Reading the interface of a minibinder against a Stage 0 sporulation protein A homolog

The starting design is a helical minibinder of 66 residues, and its target is a Stage 0 sporulation protein A homolog. All structures and binding effects described here are computed, not measured.

Target sequence: MHIEDLKILVSDDSMLARKQLKDIILTIGTPIFIEAKDGQDAIEKYKSETPDLVFLDIVMPRKDGIEAIKEIKAFDSNASIIIASSVGTQSQLKIAIEEGAKDFIQKPIDRNQVIEVVEKFLEGR

Starting binder: SEEEEEARVSEEEEREFRKADAFFNAGEEEFKLYSSNQIRELFRIYSRVWAKKQKREELARRAAAQ

Modelled complex:
Amino acid sequence: MHIEDLKILVSDDSMLARKQLKDIILTIGTPIFIEAKDGQDAIEKYKSETPDLVFLDIVMPRKDGIEAIKEIKAFDSNASIIIASSVGTQSQLKIAIEEGAKDFIQKPIDRNQVIEVVEKFLEGR
Amino acid sequence: SEEEEEARVSEEEEREFRKADAFFNAGEEEFKLYSSNQIRELFRIYSRVWAKKQKREELARRAAAQ
């Protein structure tokens, strides 16, 4: 599978975080990006755009990342969701796994972790 | 069956799962002591064994319904 065939949803309430993720991924190819500013927006865009891969911040306004995982996985049990997490959210990491998250990247956003996750997805897809 | 074997959790896997579970239940200070790669490894261990546990529960529910 080629990265140009991917549709990647990037969900974070920080515009800078979304840009940072996209810029890192753009160093390895040019997928189609879909952006969401909160958990509810992420759910709606997943349903309408059917992305191949989702990056989802755990802490977002209106509907947090855990709730977004639940609803997305209820809609598509095969959804590939990568969560973004900072120190102090470790109990939420366990809950995210139990709701179906595939992997996580630690904030502040680490270039090598993002690249690794995307490359693993391309190889396993 | 193939499904039953794929869902089997060994004693070693159970021990690893319990260690990961304890880590994720620990406070913020414990979390800071680990590298990002170590935490991601614990995440993956938990995820693999959790999936097996969920599959075992599913198989048990199917058997009870028959």

The binder's fourth helix lies against a target helix and strand. Its Phe43 sits among target Ile83, Leu93, Ile97, Asp103 and Phe104, its Arg40 and Arg44 reach acidic side chains, and its Tyr46 and Trp50 meet target Glu98. From the second helix, binder Asp21, Phe24 and Asn25 gather around target Lys94, while the following loop hydrogen-bonds through its backbone to target Gln90. Each mutant is made from, and compared with, the best design so far, called the incumbent. Mutations always refer to the binder.

1. With Tyr46Gln, the predicted association with the target seems to hold. The tyrosine, on the fourth helix, lies against target Lys94, Ile97 and Glu98 and hydrogen-bonds to Glu98; glutamine keeps only Ile97. Binder Asp21 loses its salt bridge, but Ser47 gains a hydrogen bond to the backbone of target Ala101, which may help compensate. The incumbent stays.

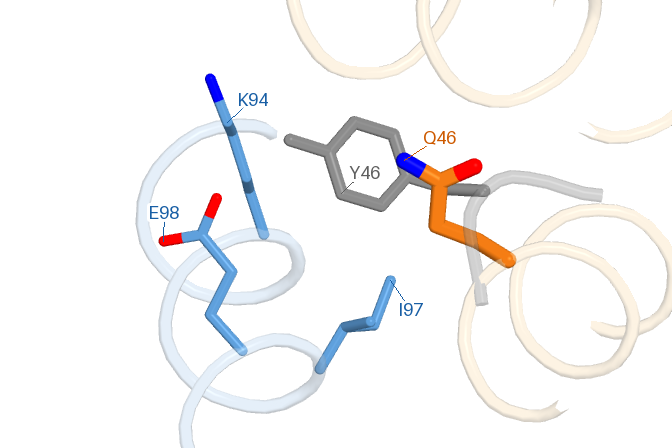
Tyr46Gln, with the old side chain in gray, the new one in orange, and target Lys94, Ile97 and Glu98 in blue. These views use one predicted model apiece and draw its polar contacts as dashes; some don't hold up in repeat predictions, and the text doesn't count them.

2. Gly27His/Phe43Lys yields a far looser predicted binder and is discarded. Gly27, in the loop, had offered a backbone hydrogen bond to target Gln90, and Phe43 had covered a largely hydrophobic patch. The mutant cannot be placed reliably. Burying a charge in that patch is a plausible cause, although losing a flexible glycine could also contribute.

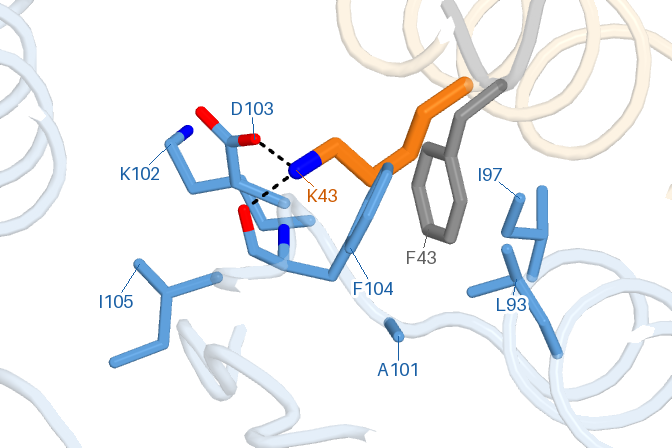
Phe43Lys among target Leu93, Ile97, Ala101 and Phe104.

3. Given Phe43Arg/Ser47Asn, predicted binding drops steeply, and the incumbent stays. Ser47, a turn along the helix from Phe43, had only grazed target Ile97 and Ala101. Again no dependable arrangement emerges. Both mutants with a positive charge at position 43 fare badly, which suggests a need for a nonpolar side chain, though neither isolates that mutation.

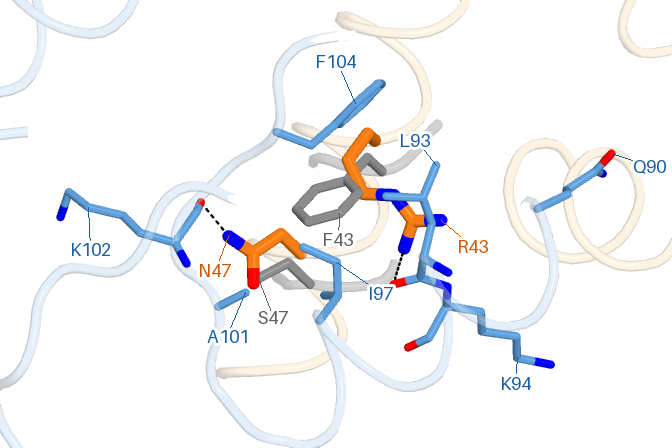
Phe43Arg/Ser47Asn near target Leu93, Ile97, Ala101 and Phe104.

4. The computed effect of Glu28Val on binding is neutral. The glutamate, on the third helix, rests against target Gly88, whereas valine just brushes Val87, Gly88 and Gln90. The charge appears to contribute little beside this target loop, and the mutation is not kept.

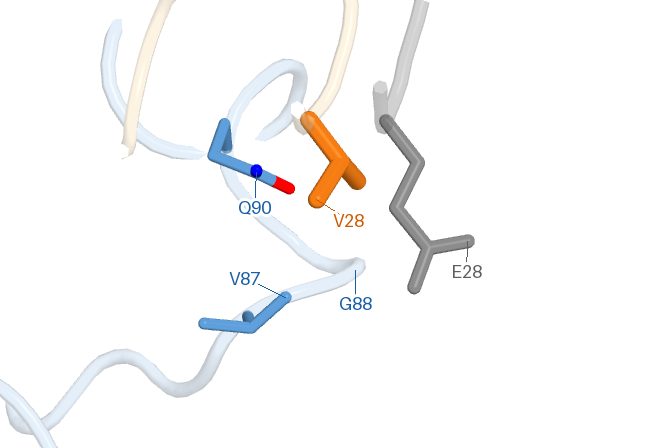
Glu28Val beside target Val87, Gly88 and Gln90.

5. For Arg40Leu, the predicted verdict is neutral for binding. Leucine preserves the arginine's contact with target Phe104 and Gln113 but gives up its hydrogen bond to the Phe104 backbone and its salt bridge to Glu116. Binder Gly27 and Ser36 also lose hydrogen bonds. Polar groups pay to shed water, so these bonds may bring little net gain. The incumbent stays.

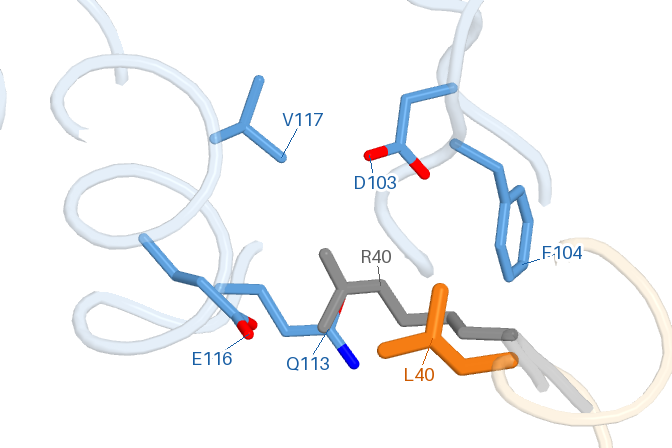
Arg40Leu with target Asp103, Phe104, Gln113 and Glu116.

6. If Phe24Asp is engineered into the binder, the target is expected to find it a looser partner. The ring had lain against target Gln90, Leu93 and Lys94, and without it the binder's placement becomes uncertain. A short carboxylate probably cannot replace that nonpolar cover, even with a lysine nearby. Phe24 remains.

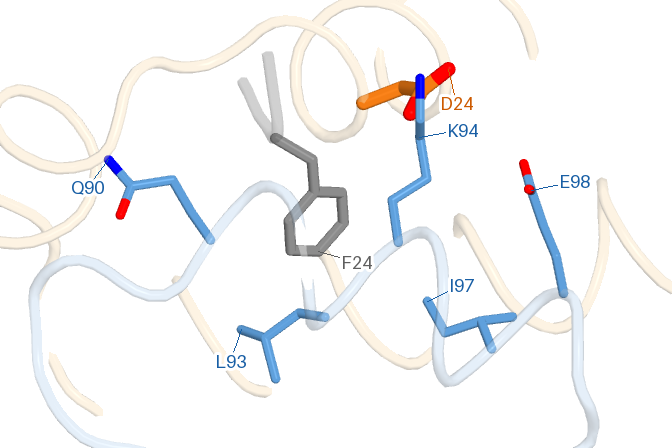
Phe24Asp, laid onto the earlier design's pose, with target Gln90, Leu93, Lys94 and Ile97.

7. With Phe43Met/Arg44Ile, the modelled association seems unchanged. Methionine meets target Ile97, Ala101, Asp103 and Phe104, retaining much of the ring's footprint, so a flexible nonpolar residue appears tolerable. Isoleucine makes no lasting contact: the salt bridges to target Asp103 and Glu116 go, but so does a close approach to the like charge of Lys120. These effects may cancel, and neither mutation is kept.

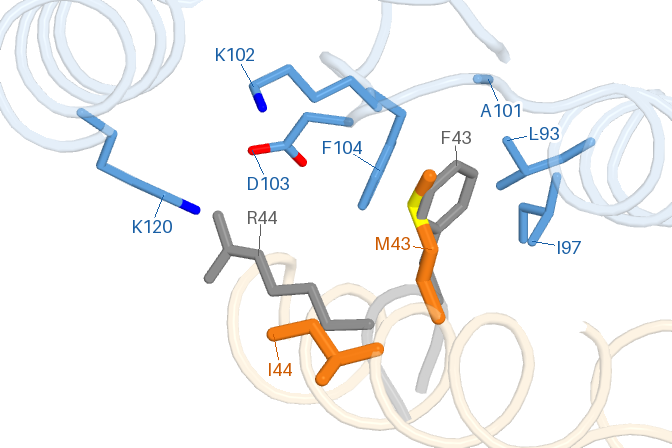
Phe43Met/Arg44Ile with target Ile97, Asp103, Phe104 and Lys120.

8. Asp21Lys/Trp50Phe yields a binder predicted to match the incumbent, which stays. Position 21 loses its salt bridge to target Lys94 and finds no steady replacement, while phenylalanine leans on target Glu98 as tryptophan did. The bridge seems dispensable, though added contacts, including binder Asn25 against Lys94, may hide a cost.

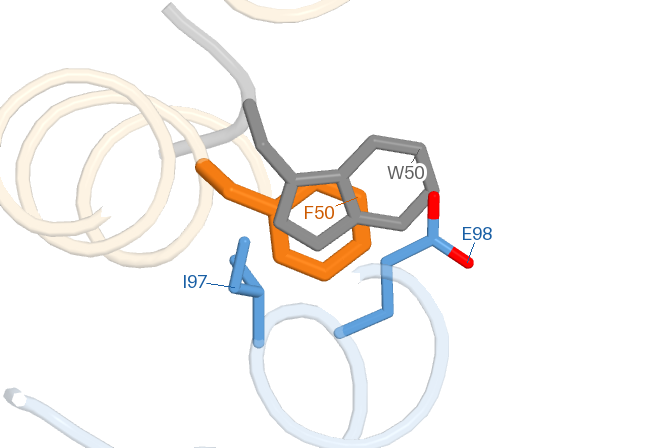
Trp50Phe beside target Ile97 and Glu98.

9. Given Phe24Glu/Trp50Thr, predicted binding stays level. Glutamate scarcely reaches target Lys94, and threonine lets go of target Glu98. The binder shifts, however, bringing its Phe23 against target Lys94 and Ile97, with a backbone hydrogen bond to Lys94. This neighboring ring may stand in for Phe24, which would explain why an acid is tolerated here when Phe24Asp was not. The pair is not adopted.

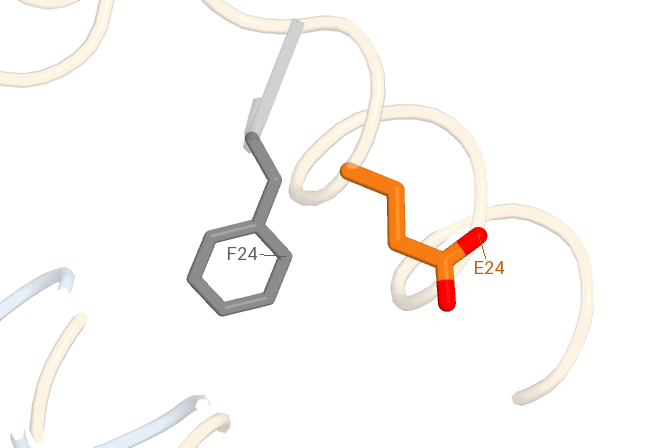
Phe24Glu, with the old binder laid onto the new pose and no target residue close enough to draw.

10. The computed effect of Phe31Ala on binding is favorable, and this mutant becomes the incumbent. The third-helix ring had touched target Val87, Gln90 and Leu93; alanine retains only Gln90. Lost contacts do not explain a gain. Perhaps the bulky ring hindered the seating of the surrounding interface.

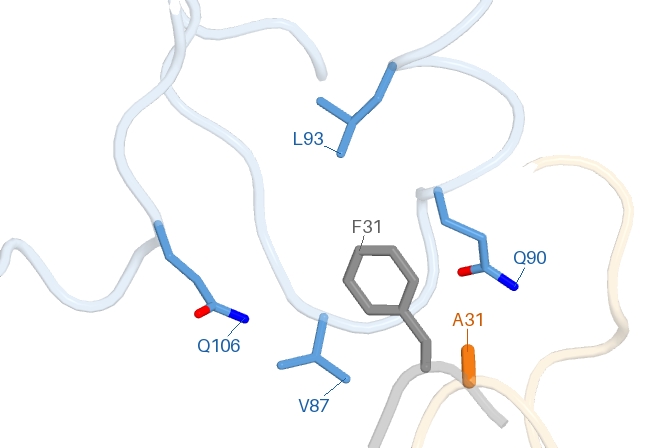
Phe31Ala with target Val87, Gln90, Leu93 and Gln106.

11. For Glu28Pro, the predicted verdict is neutral, and the incumbent stays. Contact with target Gly88 gives way to a light touch on Gly88 and Gln90. Proline is often tolerated near the start of a helix, and, as with valine, this position seems to ask little of its side chain.

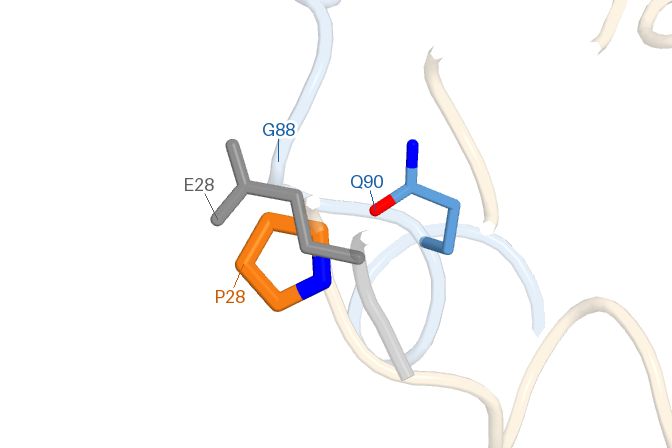
Glu28Pro beside target Gly88 and Gln90.

12. If Arg40Lys/Arg44Gln is introduced, the target is expected to find the binder a tighter partner. Arg40 had paired with target Glu116; lysine pairs with Asp103 and hydrogen-bonds to the backbone of Phe104 while still lying against that residue. Gln44 surrenders the salt bridges to target Asp103 and Glu116 but removes a positive charge near Lys120. Better charge placement and less repulsion may both help. Both mutations are carried forward.

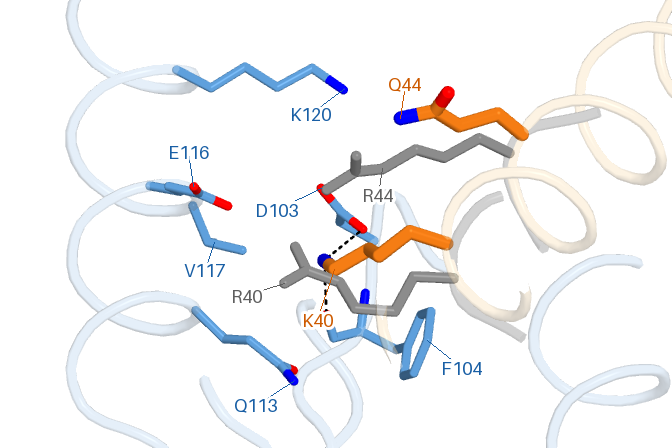
Arg40Lys/Arg44Gln with target Asp103, Phe104, Glu116 and Lys120.

13. With Glu14Leu/Lys40Arg, the predicted association seems to deteriorate. Position 14, on the second helix, has no lasting target contact in either form. Arginine keeps the lysine's partners and adds target Gln113 and Glu116, while binder Glu28 loses target Val87 and binder Tyr46 no longer rests against Glu98. The contacts give no clear reason for the decline, and the pair is dropped.

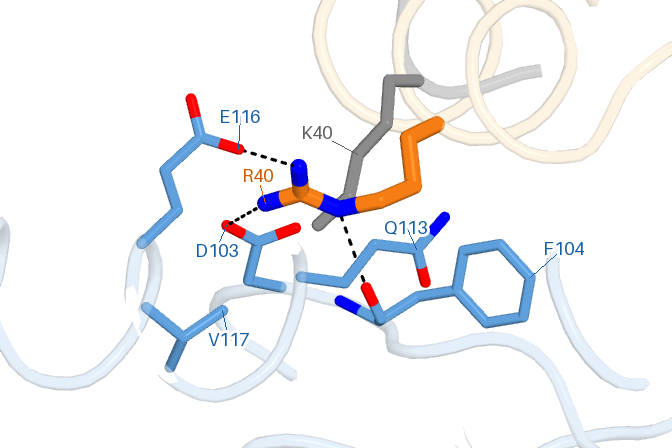
Lys40Arg with target Asp103, Phe104, Gln113 and Glu116.

14. Glu28Asp/Lys40Arg, applied to the incumbent, yields a looser predicted binder and is set aside. The shorter aspartate loses target Val87 and only skims Gly88 and Gln90. Arginine again bridges target Asp103 and Glu116, but here also approaches the positive Lys120. Either the poorer loop contact or that repulsion could be responsible.

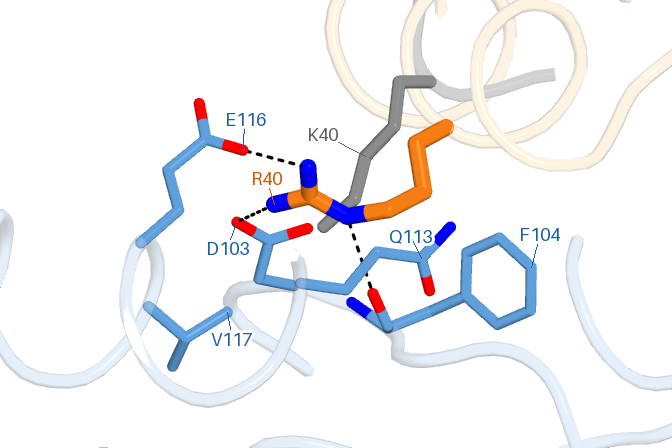
Lys40Arg near target Asp103, Phe104, Glu116 and Val117.

15. Given Phe24Leu, predicted binding drops. In the incumbent, the ring spans target Gln90, Leu93, Lys94 and Ile97, and its backbone hydrogen-bonds to that of Ser91. Leucine holds only Leu93 and Lys94. This single mutation suggests that hydrophobicity alone is insufficient and that, in this pose, the breadth of the ring matters. Phe24 stays.

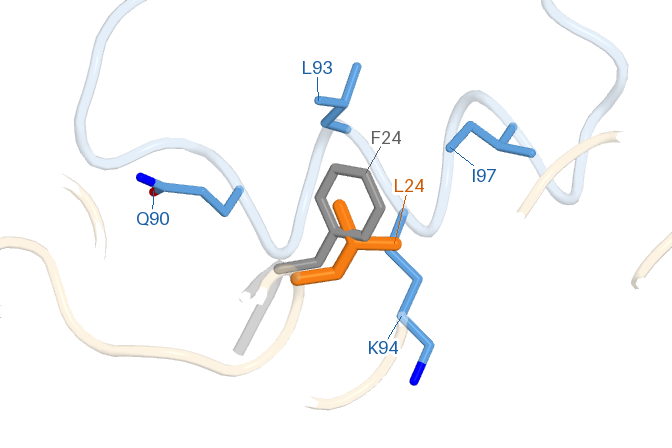
Phe24Leu against target Gln90, Leu93, Lys94 and Ile97.

16. The computed effect of Ser47Lys on binding is favorable. Serine hardly reaches target Ile97 from the fourth helix, whereas lysine lies along Ile97 and Lys102 and hydrogen-bonds to the Lys102 backbone. Its long hydrocarbon stem probably supplies the packing while its amine finds a carbonyl, despite the like charge of that target residue. This mutant becomes the incumbent.

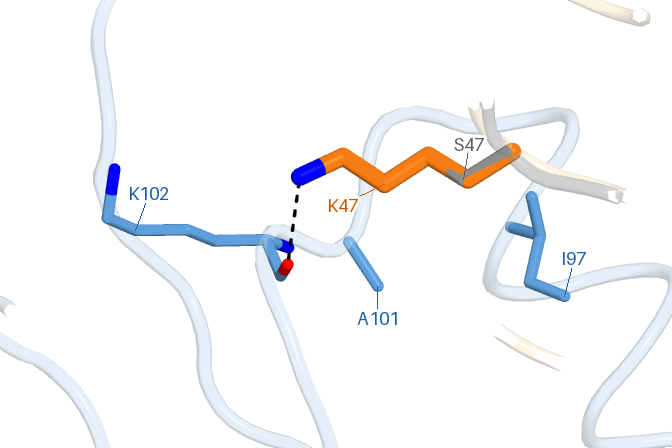
Ser47Lys with target Ile97, Ala101 and Lys102.

17. For Glu30Val/Lys40Arg, the predicted verdict is destabilizing for binding, and the incumbent stays. Neither residue at position 30, on the third helix, steadily engages the target. Arginine adds target Gln113 and Glu116, while binder Phe43 loses target Leu93. Suspicion falls on the recurring arginine, although valine's low helix propensity could also matter.

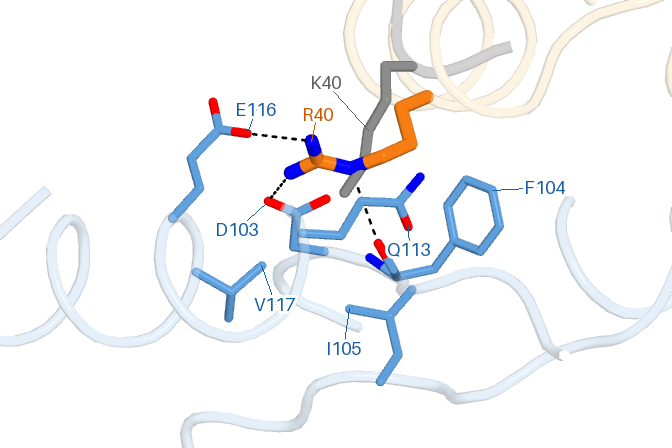
Lys40Arg beside target Asp103, Phe104, Ile105 and Glu116.

18. If Phe23Gln is built in, the target is expected to find the binder a looser partner. This second-helix ring rests on target Gln90, which glutamine only grazes. Binder Phe24 also loses Gln90, although binder Ile39 gains it. Phe23 may therefore both cover the target and position its neighbor, and it is retained.

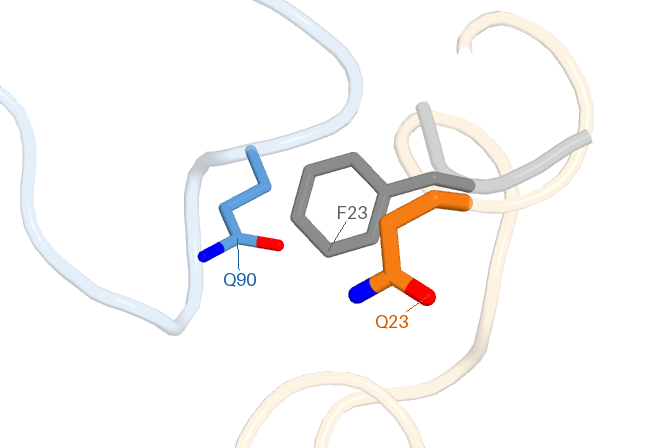
Phe23Gln beside target Gln90.

19. With Asn25Asp/Lys40Arg, the modelled association seems to weaken, and the pair is rejected. Position 25 trades a hydrogen bond to target Lys94 for a salt bridge. Arginine adds a bridge to target Glu116 but lacks the lysine's bond to the Phe104 backbone, and binder Phe24 loses target Gln90. Those losses may outweigh the added charge pairs.

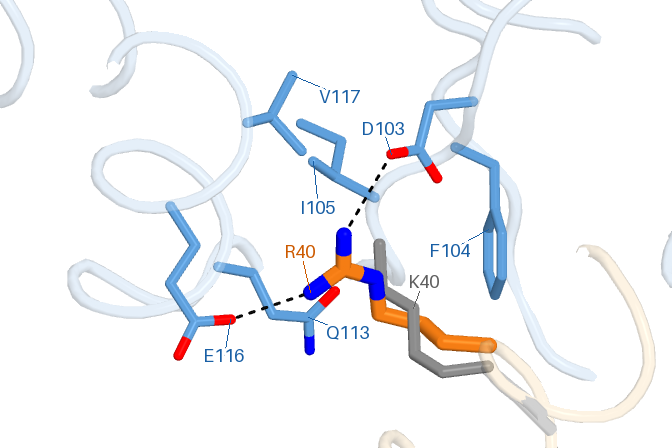
Lys40Arg among target Asp103, Phe104, Gln113 and Val117.

The best design overall is mutant 16, which carries Phe31Ala/Arg40Lys/Arg44Gln/Ser47Lys. It is predicted to bind far better than the starting design, and its interface is modelled with confidence.

Final binder: SEEEEEARVSEEEEREFRKADAFFNAGEEEAKLYSSNQIKELFQIYKRVWAKKQKREELARRAAAQ

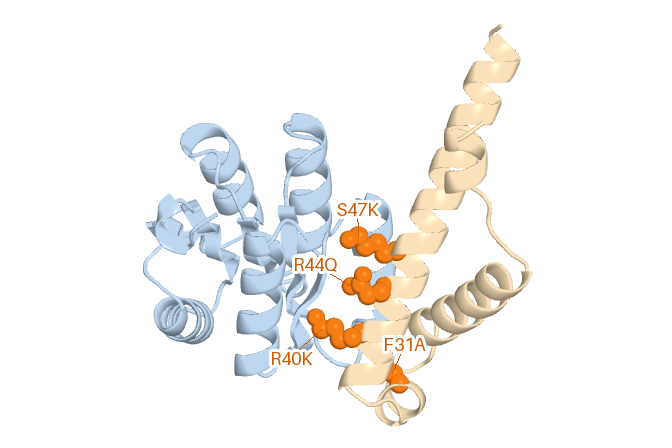
The final complex, with the target in pale blue, the binder in pale orange, and side chains that differ from the start as orange spheres.

The predictions favor nonpolar cover over target Leu93 and Ile97, supplied by binder positions 24 and 43. Position 24 prefers phenylalanine to leucine or aspartate; glutamate is tolerated in a double mutant whose pose shifts. A second ring at 23, beside target Gln90, is also favored. Position 43 suits phenylalanine and apparently methionine, while both mutants that place a positive charge there fare far worse. At 31, small alanine does better than phenylalanine.

Along the target strand from Lys102 to Phe104, the predictions favor lysines that reach the backbone: one at binder position 47, and one at 40 together with a neutral glutamine at 44, near target Lys120. Returning to arginine at 40 in that setting is best avoided, since every such mutant loses predicted binding, though each carries a second mutation. Binder positions 21, 28, 46 and 50 accept at least some substitutions. Overall, the modelled target appears to reward well-fitted nonpolar surfaces and well-placed lysines more than additional salt bridges.